# A minibinder at the sheet edge of a flavin reductase

An isoleucine on an exposed β-strand marks the centre of this site on a flavin reductase from Bacillota, offering a binder both backbone to pair with and a nonpolar side chain to rest against. A 65-residue minibinder is edited here in rounds, each made on the running best. All structures and binding outcomes are computed predictions, not measurements.

Target sequence: MNILVLNGSPRPNGNTAAMVEAFANGAGQSGHRVVIVNVCQKKIAGCLGCEYCHNEGKGTCIQKDDMQDIYPHLEEADMIVLASPVYYHSFTGQLQCAINRIYALDKPKHLKKAALILSSGSDHVYSGAIYEYQNSFLNYLKLEDMGIFTAYGKQNKSDEKLKELRMFGESLKEVYPAI

Starting binder: GVEKLRKLVSKDSKITDKQLKRIEKFLKDFYPDLSPDQIKSIRLVGKVVTIERKDGIIINNRLPN

Predicted structure:
Amino acid sequence: MNILVLNGSPRPNGNTAAMVEAFANGAGQSGHRVVIVNVCQKKIAGCLGCEYCHNEGKGTCIQKDDMQDIYPHLEEADMIVLASPVYYHSFTGQLQCAINRIYALDKPKHLKKAALILSSGSDHVYSGAIYEYQNSFLNYLKLEDMGIFTAYGKQNKSDEKLKELRMFGESLKEVYPAI
Amino acid sequence: GVEKLRKLVSKDSKITDKQLKRIEKFLKDFYPDLSPDQIKSIRLVGKVVTIERKDGIIINNRLPN
């Protein structure tokens, strides 16, 4: 599969990045192609609500910022992974901007599967991010849920948690075209 | 070439010259527009190569045989 990870963490060596790396290594060992975008290293504005992409733009956003580097990977992806620390019970603001800009593609053509990776200090802070994932990606975009993975407190960067993410990546099967 | 890629290998990654040639071939075949100047680091864990670009994109792929 072609897998796109949108990593919303502003910390390059933080807890979310560690889980993403473990997942990507596991998925790569099973032969999946994983592209990780560290969204905080990109300059991506929020959606303008202008509808240009659905009218004159014919599927192209009018904003010529770093989201243009992500659109080709969205179009190729069979699976999207959202990865974020929990900030005020939701995704980071930078990831939220990238999510909003997916609107230009309507539904990415090959996208069929999704997963969610969340890190936090405390337990019981995930319901906001999970609600958005379930309603926007699973229900609205009609994607298959491949799993929701969380780590809080001492679980972050633990051998057990990183093994869980690596095993999840390894467990993913290729999509056979002749179903 | 290979010499430019060698300088990009992370210090914790033990990559042989044979493995580095396979990484070069992978990049030429699948990422022909990606120059060494756009790469921040290269790491190999088992058969999985991780290429970190300077622009915040990370490529993670099993090396072809």

The binder's third strand pairs with the target's edge, its Gly56, Ile58 and Asn60 forming backbone hydrogen bonds with target Asn38, Ile36 and Val34. Its first two strands face the target helix bearing Glu21 and Gln29. Throughout, edited residues belong to the binder and the residues they contact belong to the target.

## The paired strand and the loop before it

The first round combines Arg43Glu and Ile58Lys. Arg43, on the first strand, forms a salt bridge with target Glu21, while Ile58 both pairs with Ile36 and leans on it. Against the running best, the variant is predicted to be weaker. Lys58 keeps the Ile36 contacts and takes over the bridge, but Glu43 has no stable partner, and binder Asn60 loses its hydrogen bond to the backbone of target Ala24. The relocated positive charge apparently fails to compensate, though either edit could be responsible.

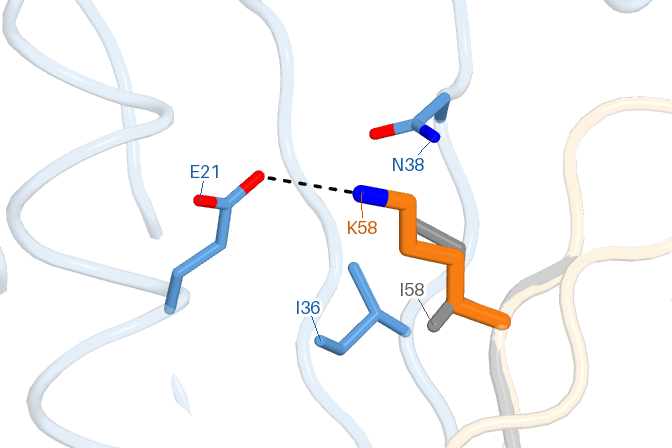
Ile58Lys beside target Glu21, Ile36 and Asn38, with the old side chain gray, the new one orange and target residues blue. Each close-up shows one of several predicted models, with close polar atoms joined by dashes; a bond that most other predictions lack is treated as absent in the text.

Next come Asp55Trp and Asn61Asp. Asp55, in the loop before the third strand, holds target Lys42 through a salt bridge and a backbone hydrogen bond, despite lying near the like-charged Asp69. Asn61 rests against Arg33. The predicted outcome for engagement of the target is a large loss. No reliable bound arrangement emerges. Replacing a small acid with a bulky ring forfeits the charge pairing, a plausible cause that cannot be separated from the change at 61.

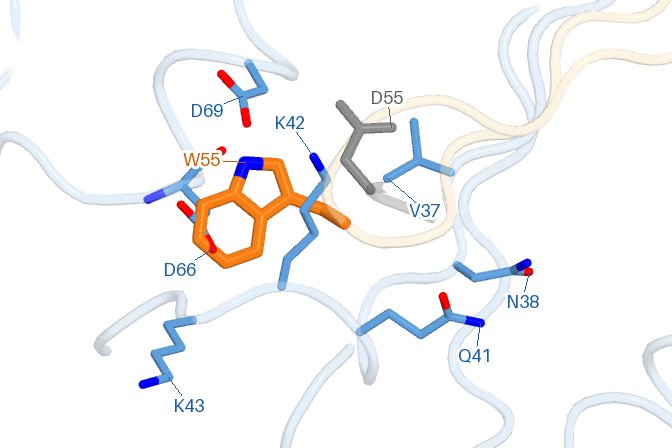
Asp55Trp, superposed on the earlier pose, near target Asn38, Lys42 and Asp69.

Val45Leu and Ile57Arg alter a first-strand residue that grazes target Asn25 and a third-strand residue that lies against Lys42. Once they are made, the binder is expected to grip the target far more loosely than the running best does. Its placement becomes uncertain. Arginine may be repelled by Lys42, or the larger leucine may fit poorly.

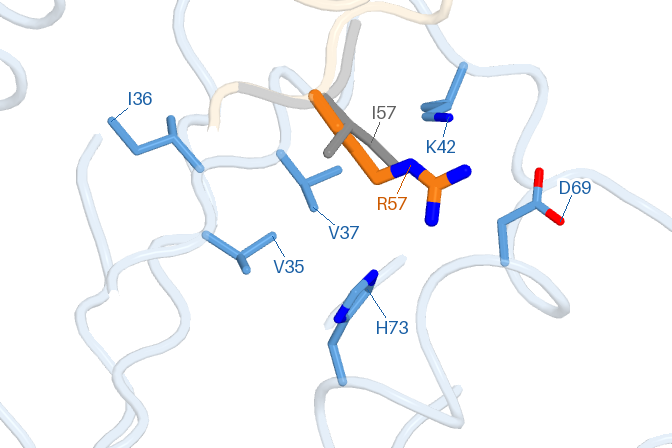
Ile57Arg with target Val37, Lys42, Asp69 and His73.

Asp55Ser with Ile57Gln changes both the salt bridge to target Lys42 and the nonpolar contact with it. As long as this pair is included, the binder is predicted to underperform the running best by a wide margin. The model cannot settle on a complex. Neutral polar side chains probably replace neither the charge nor the hydrocarbon surface that suits a lysine.

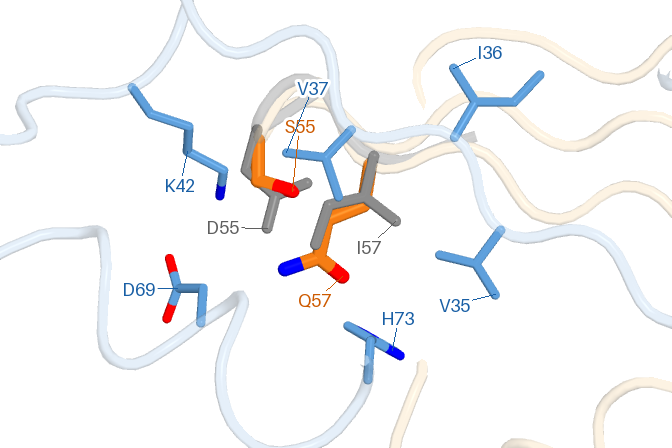
Ile57Gln and Asp55Ser, superposed on the earlier pose, near target Val37, Lys42 and Asp69.

Ile58Glu, made alone, revisits the residue that pairs with and rests on target Ile36. Under this edit, predicted affinity goes up, and the variant becomes the running best. Glu58 retains both contacts. Elsewhere, hydrogen bonds involving backbone appear from binder Val45 to target Asn25, Gly56 to Asn38 and Asn60 to Val34, while Asn60 releases the Ala24 backbone. The glutamate's own contacts do not explain the gain, which may reflect a small reseating of the strand.

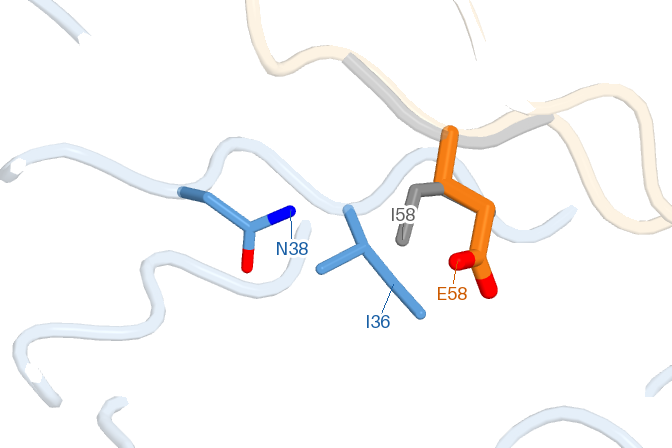
Ile58Glu beside target Ile36 and Asn38.

## The flanks at Arg33 and the target helix

Tyr31Phe and Val48Met follow. The loop residue Tyr31, initially hydrogen-bonded to target Arg33, now only brushes it, and Val48, on the second strand, sits against Gly28 and Gln29. Relative to the running best, modelled binding is much weaker. No dependable pose is found. Glycine allows a close approach to the helix, where methionine may be too long, although the missing tyrosine hydroxyl could also matter.

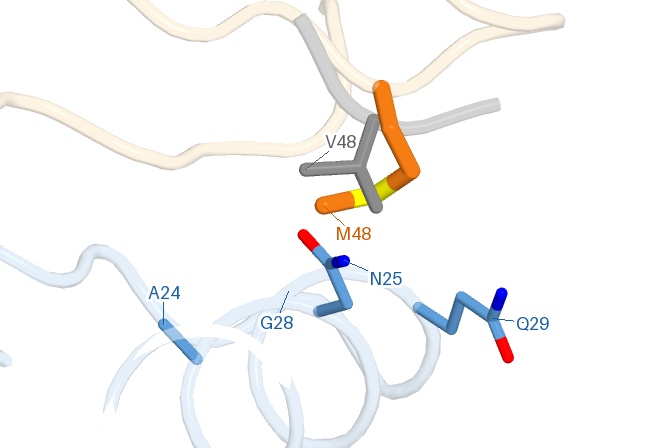
Val48Met facing target Ala24, Asn25, Gly28 and Gln29.

The next round makes Phe30Arg and Asn61Gln. Phe30, in the second helix, lies on the target's terminal Ile179, and Asn61 lightly touches His32, Arg33 and Ile179. The computed result for engagement is a loss. Gln61 settles against Arg33, while Arg30 gains a salt bridge with Glu76 but brings its positive charge close to Arg33. That repulsion may outweigh the new bridge, though neither edit is tested alone.

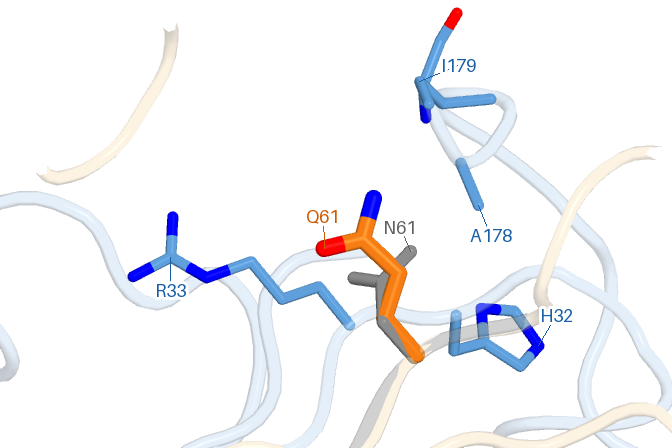
Asn61Gln near target His32, Arg33 and Ile179.

Phe26Tyr is paired with Arg43Ala. Phe26, also in the second helix, makes only glancing contact with target Ile179, whereas Arg43 bridges to Glu21. With both made, the binder is predicted to hold the target much more loosely than the running best does. Its position is unresolved. Alanine cannot pair with a glutamate, making the lost bridge a likely contributor, but the added hydroxyl at 26 might also disturb the binder's fold.

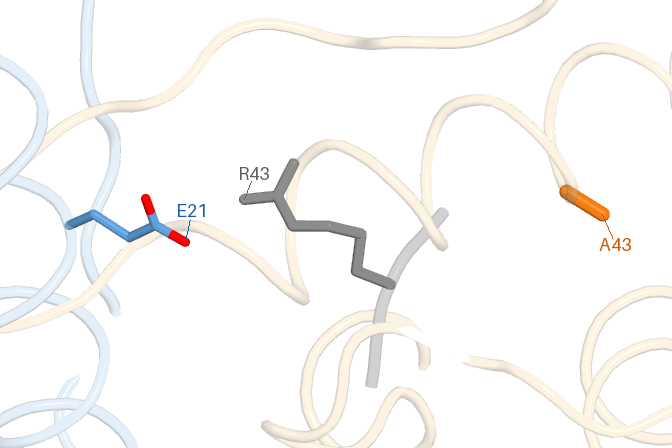
Arg43Ala, superposed on the earlier pose, opposite target Glu21.

## The ends of the third strand and their neighbours

Arg62Met is a single edit at the far end of the third strand, where arginine hydrogen-bonds to the backbone of target Gln29 and covers Gly31. With it included, the binder is expected to fall far short of the running best. The pose changes: Met62 now pairs with Ile36 and contacts Val37, Lys42, Asp69 and Ile70. In this background, the arginine's hydrogen bond may help fix the strand's register.

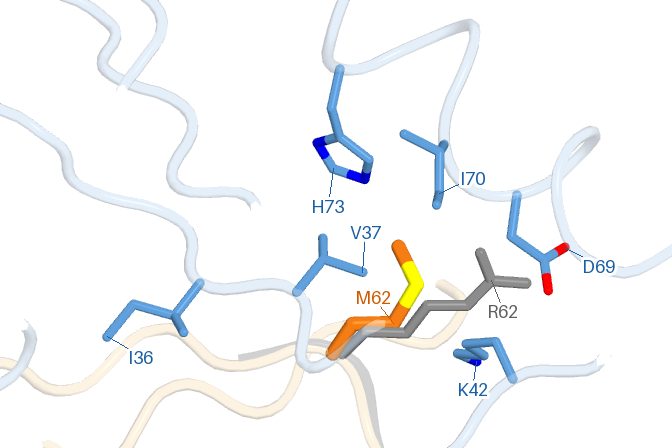
Arg62Met, with the old binder superposed on the new pose, among target Ile36, Val37, Lys42, Asp69 and Ile70.

Arg43Met and Gly56Ala alter the partner of target Glu21 and the residue whose backbone bonds to Asn38. Under these edits, predicted affinity drops steeply. There is no trustworthy complex to inspect. Methionine offers length without charge, and alanine may crowd the strand pairing or restrict a backbone shape that glycine permits.

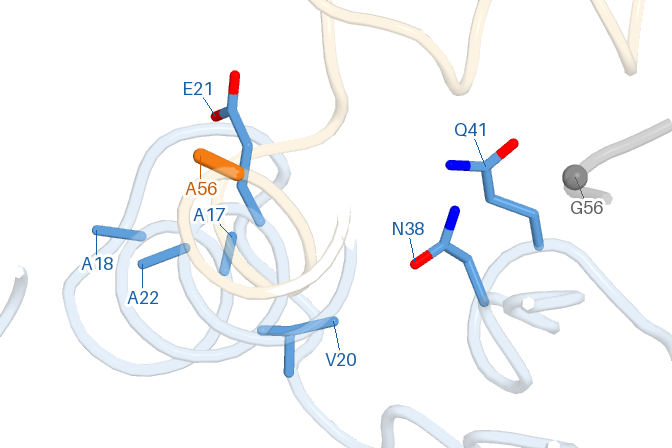
Gly56Ala, superposed on the earlier pose, near target Glu21, Asn38 and Gln41.

Asp55Glu and Ile59Phe change the acid bound to target Lys42 and a third-strand residue that just reaches Val34. Compared with the running best, the pair is computed to be far weaker. The binder finds no well-defined seat. Since the negative charge survives, the cause may be glutamate's extra length, phenylalanine's bulk, or both.

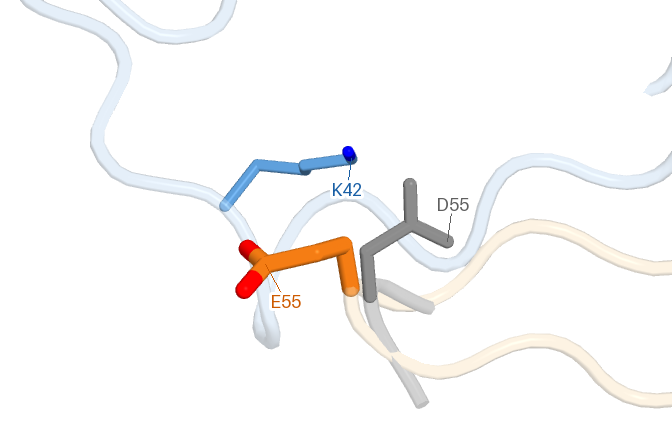
Asp55Glu, superposed on the earlier pose, beside target Lys42.

Val48Asn with Arg62Pro replaces the valine on target Gly28 and Gln29 and the arginine on Gln29 and Gly31. For engagement of the target, the prediction is a heavy loss. No credible docking remains. Asparagine puts a polar group into a close nonpolar contact, and proline removes the arginine's hydrogen bond while constraining the strand, so either could be at fault.

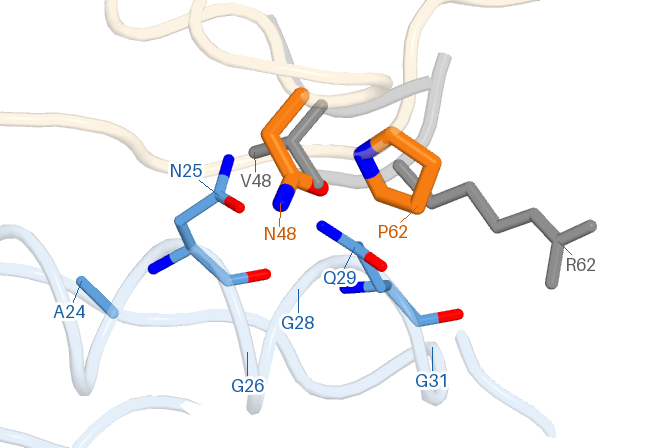
Arg62Pro and Val48Asn, superposed on the earlier pose, near target Gly28, Gln29 and Gly31.

Asn61Ile, alone, replaces the amide that skims target His32, Arg33 and Ile179. Once it is made, the modelled grip is far looser than that of the running best. The binder's placement is indeterminate. Such light contacts hardly explain so large an effect, though a branched nonpolar group may suit this polar corner poorly.

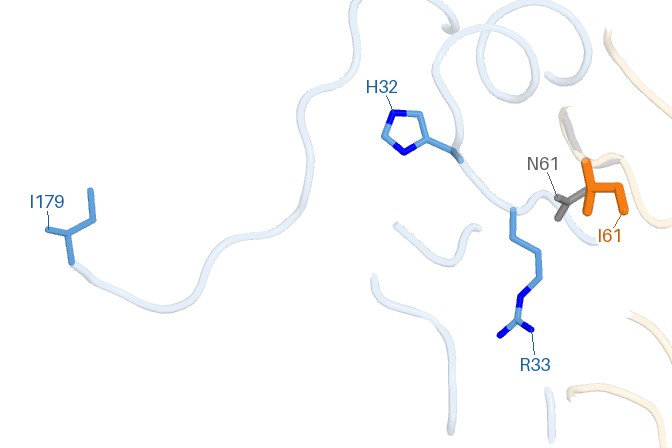
Asn61Ile near target His32, Arg33 and Ile179.

## The surfaces around Ala24 and Arg33

Asn60Tyr is combined with Arg62Met. Asn60 rests on target Ala24 and Val34 and hydrogen-bonds to the Val34 backbone, while Arg62 still meets Gln29 and Gly31. Carrying both edits, the binder is predicted to outbind the running best, and it takes that place. Tyr60 keeps the backbone pairing and spreads over Ala24, Asn25 and Ile36, and Met62 lies on Gln29 and Gly31. Binder Glu58 gains a hydrogen bond to Asn38, and Val45 loses its bond to Asn25. Because Arg62Met alone fared so poorly, the ring probably supplies the benefit, spanning helix and strand and steadying the register.

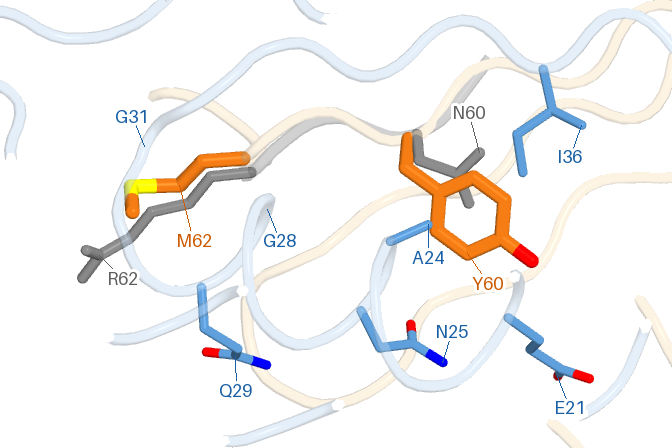
Asn60Tyr and Arg62Met against target Ala24, Asn25, Gln29, Gly31 and Ile36.

Ile23Val and Phe30Asp both lie in the second helix, where neither old residue now has a persistent target contact. Under the pair, computed affinity rises, and both edits are carried forward. Val23 remains out of contact, but Asp30 presses against target Arg33 and forms a salt bridge with it. Binder Asn61 also switches from resting on Arg33 to hydrogen-bonding with it. Charge complementarity is the likely reason and fits the earlier loss with Arg30, although an indirect effect of Val23 is not excluded.

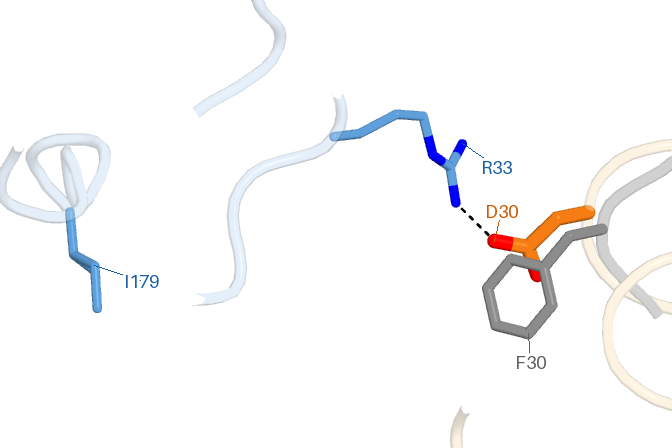
Phe30Asp near target Arg33 and Ile179.

Tyr60Arg replaces the ring that covers target Ala24, Asn25 and Ile36. Set against the running best, it is predicted to be much weaker. Arg60 keeps the Val34 pairing, touches Ala24, Val34 and Ile36, and hydrogen-bonds to Asn25, while binder Tyr31 loses contact with Arg33. A flexible charged chain presumably fills this largely nonpolar patch less well than a ring, despite reaching similar residues.

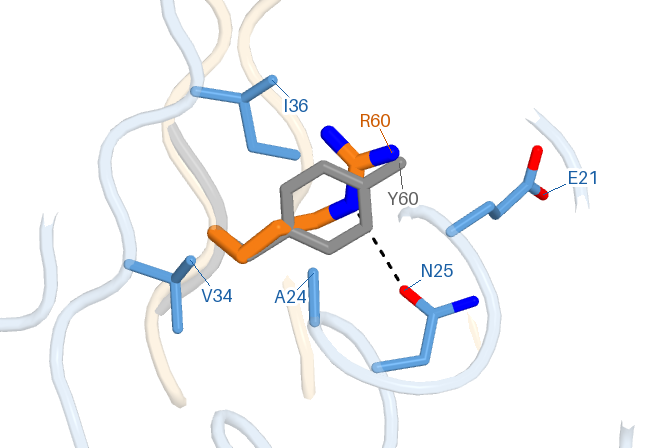
Tyr60Arg among target Glu21, Ala24, Asn25, Val34 and Ile36.

## What the site asks of a binder

The best design overall carries Ile23Val, Phe30Asp, Ile58Glu, Asn60Tyr and Arg62Met. It is predicted to bind far better than the start, with a confidently modelled interface.

Final binder: GVEKLRKLVSKDSKITDKQLKRVEKFLKDDYPDLSPDQIKSIRLVGKVVTIERKDGIEIYNMLPN

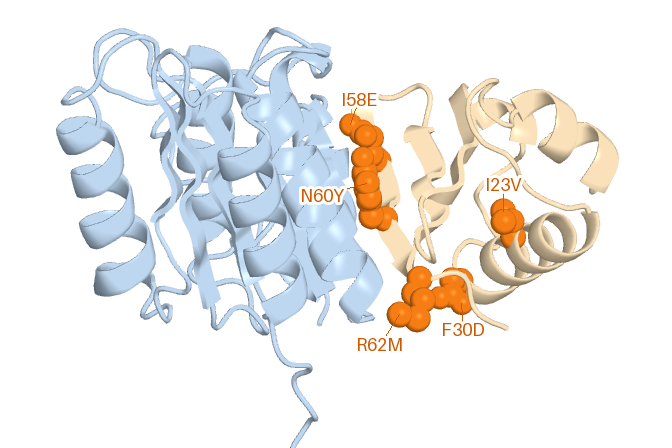
The final complex, with the target pale blue, the binder pale orange and side chains that differ from the start as orange spheres.

The predictions favor a strand that pairs through binder positions 56, 58 and 60 with target Asn38, Ile36 and Val34. Along it they favor glycine at 56, glutamate at 58 within reach of Asn38, and tyrosine at 60 over Ala24 and Ile36. Methionine at 62 is supported only alongside that tyrosine.

Around the strand, the favored design answers the target's charges: Asp30 and the small amide of Asn61 meet Arg33, Arg43 meets Glu21, and Asp55 meets Lys42. Nonpolar contact comes from Ile57 on Lys42, Val48 on Gly28 and Gln29, and Tyr31 on Arg33. Positions 30, 31, 43, 48, 55, 56 and 57 were changed only in pairs, so their individual preferences remain inferences.

The predictions most clearly disfavor arginine at 60, isoleucine at 61 and methionine at 62 without the tyrosine. More tentatively, they argue against positive charge beside target Arg33 or Lys42, and against giving up the salt bridges to Glu21 and Lys42.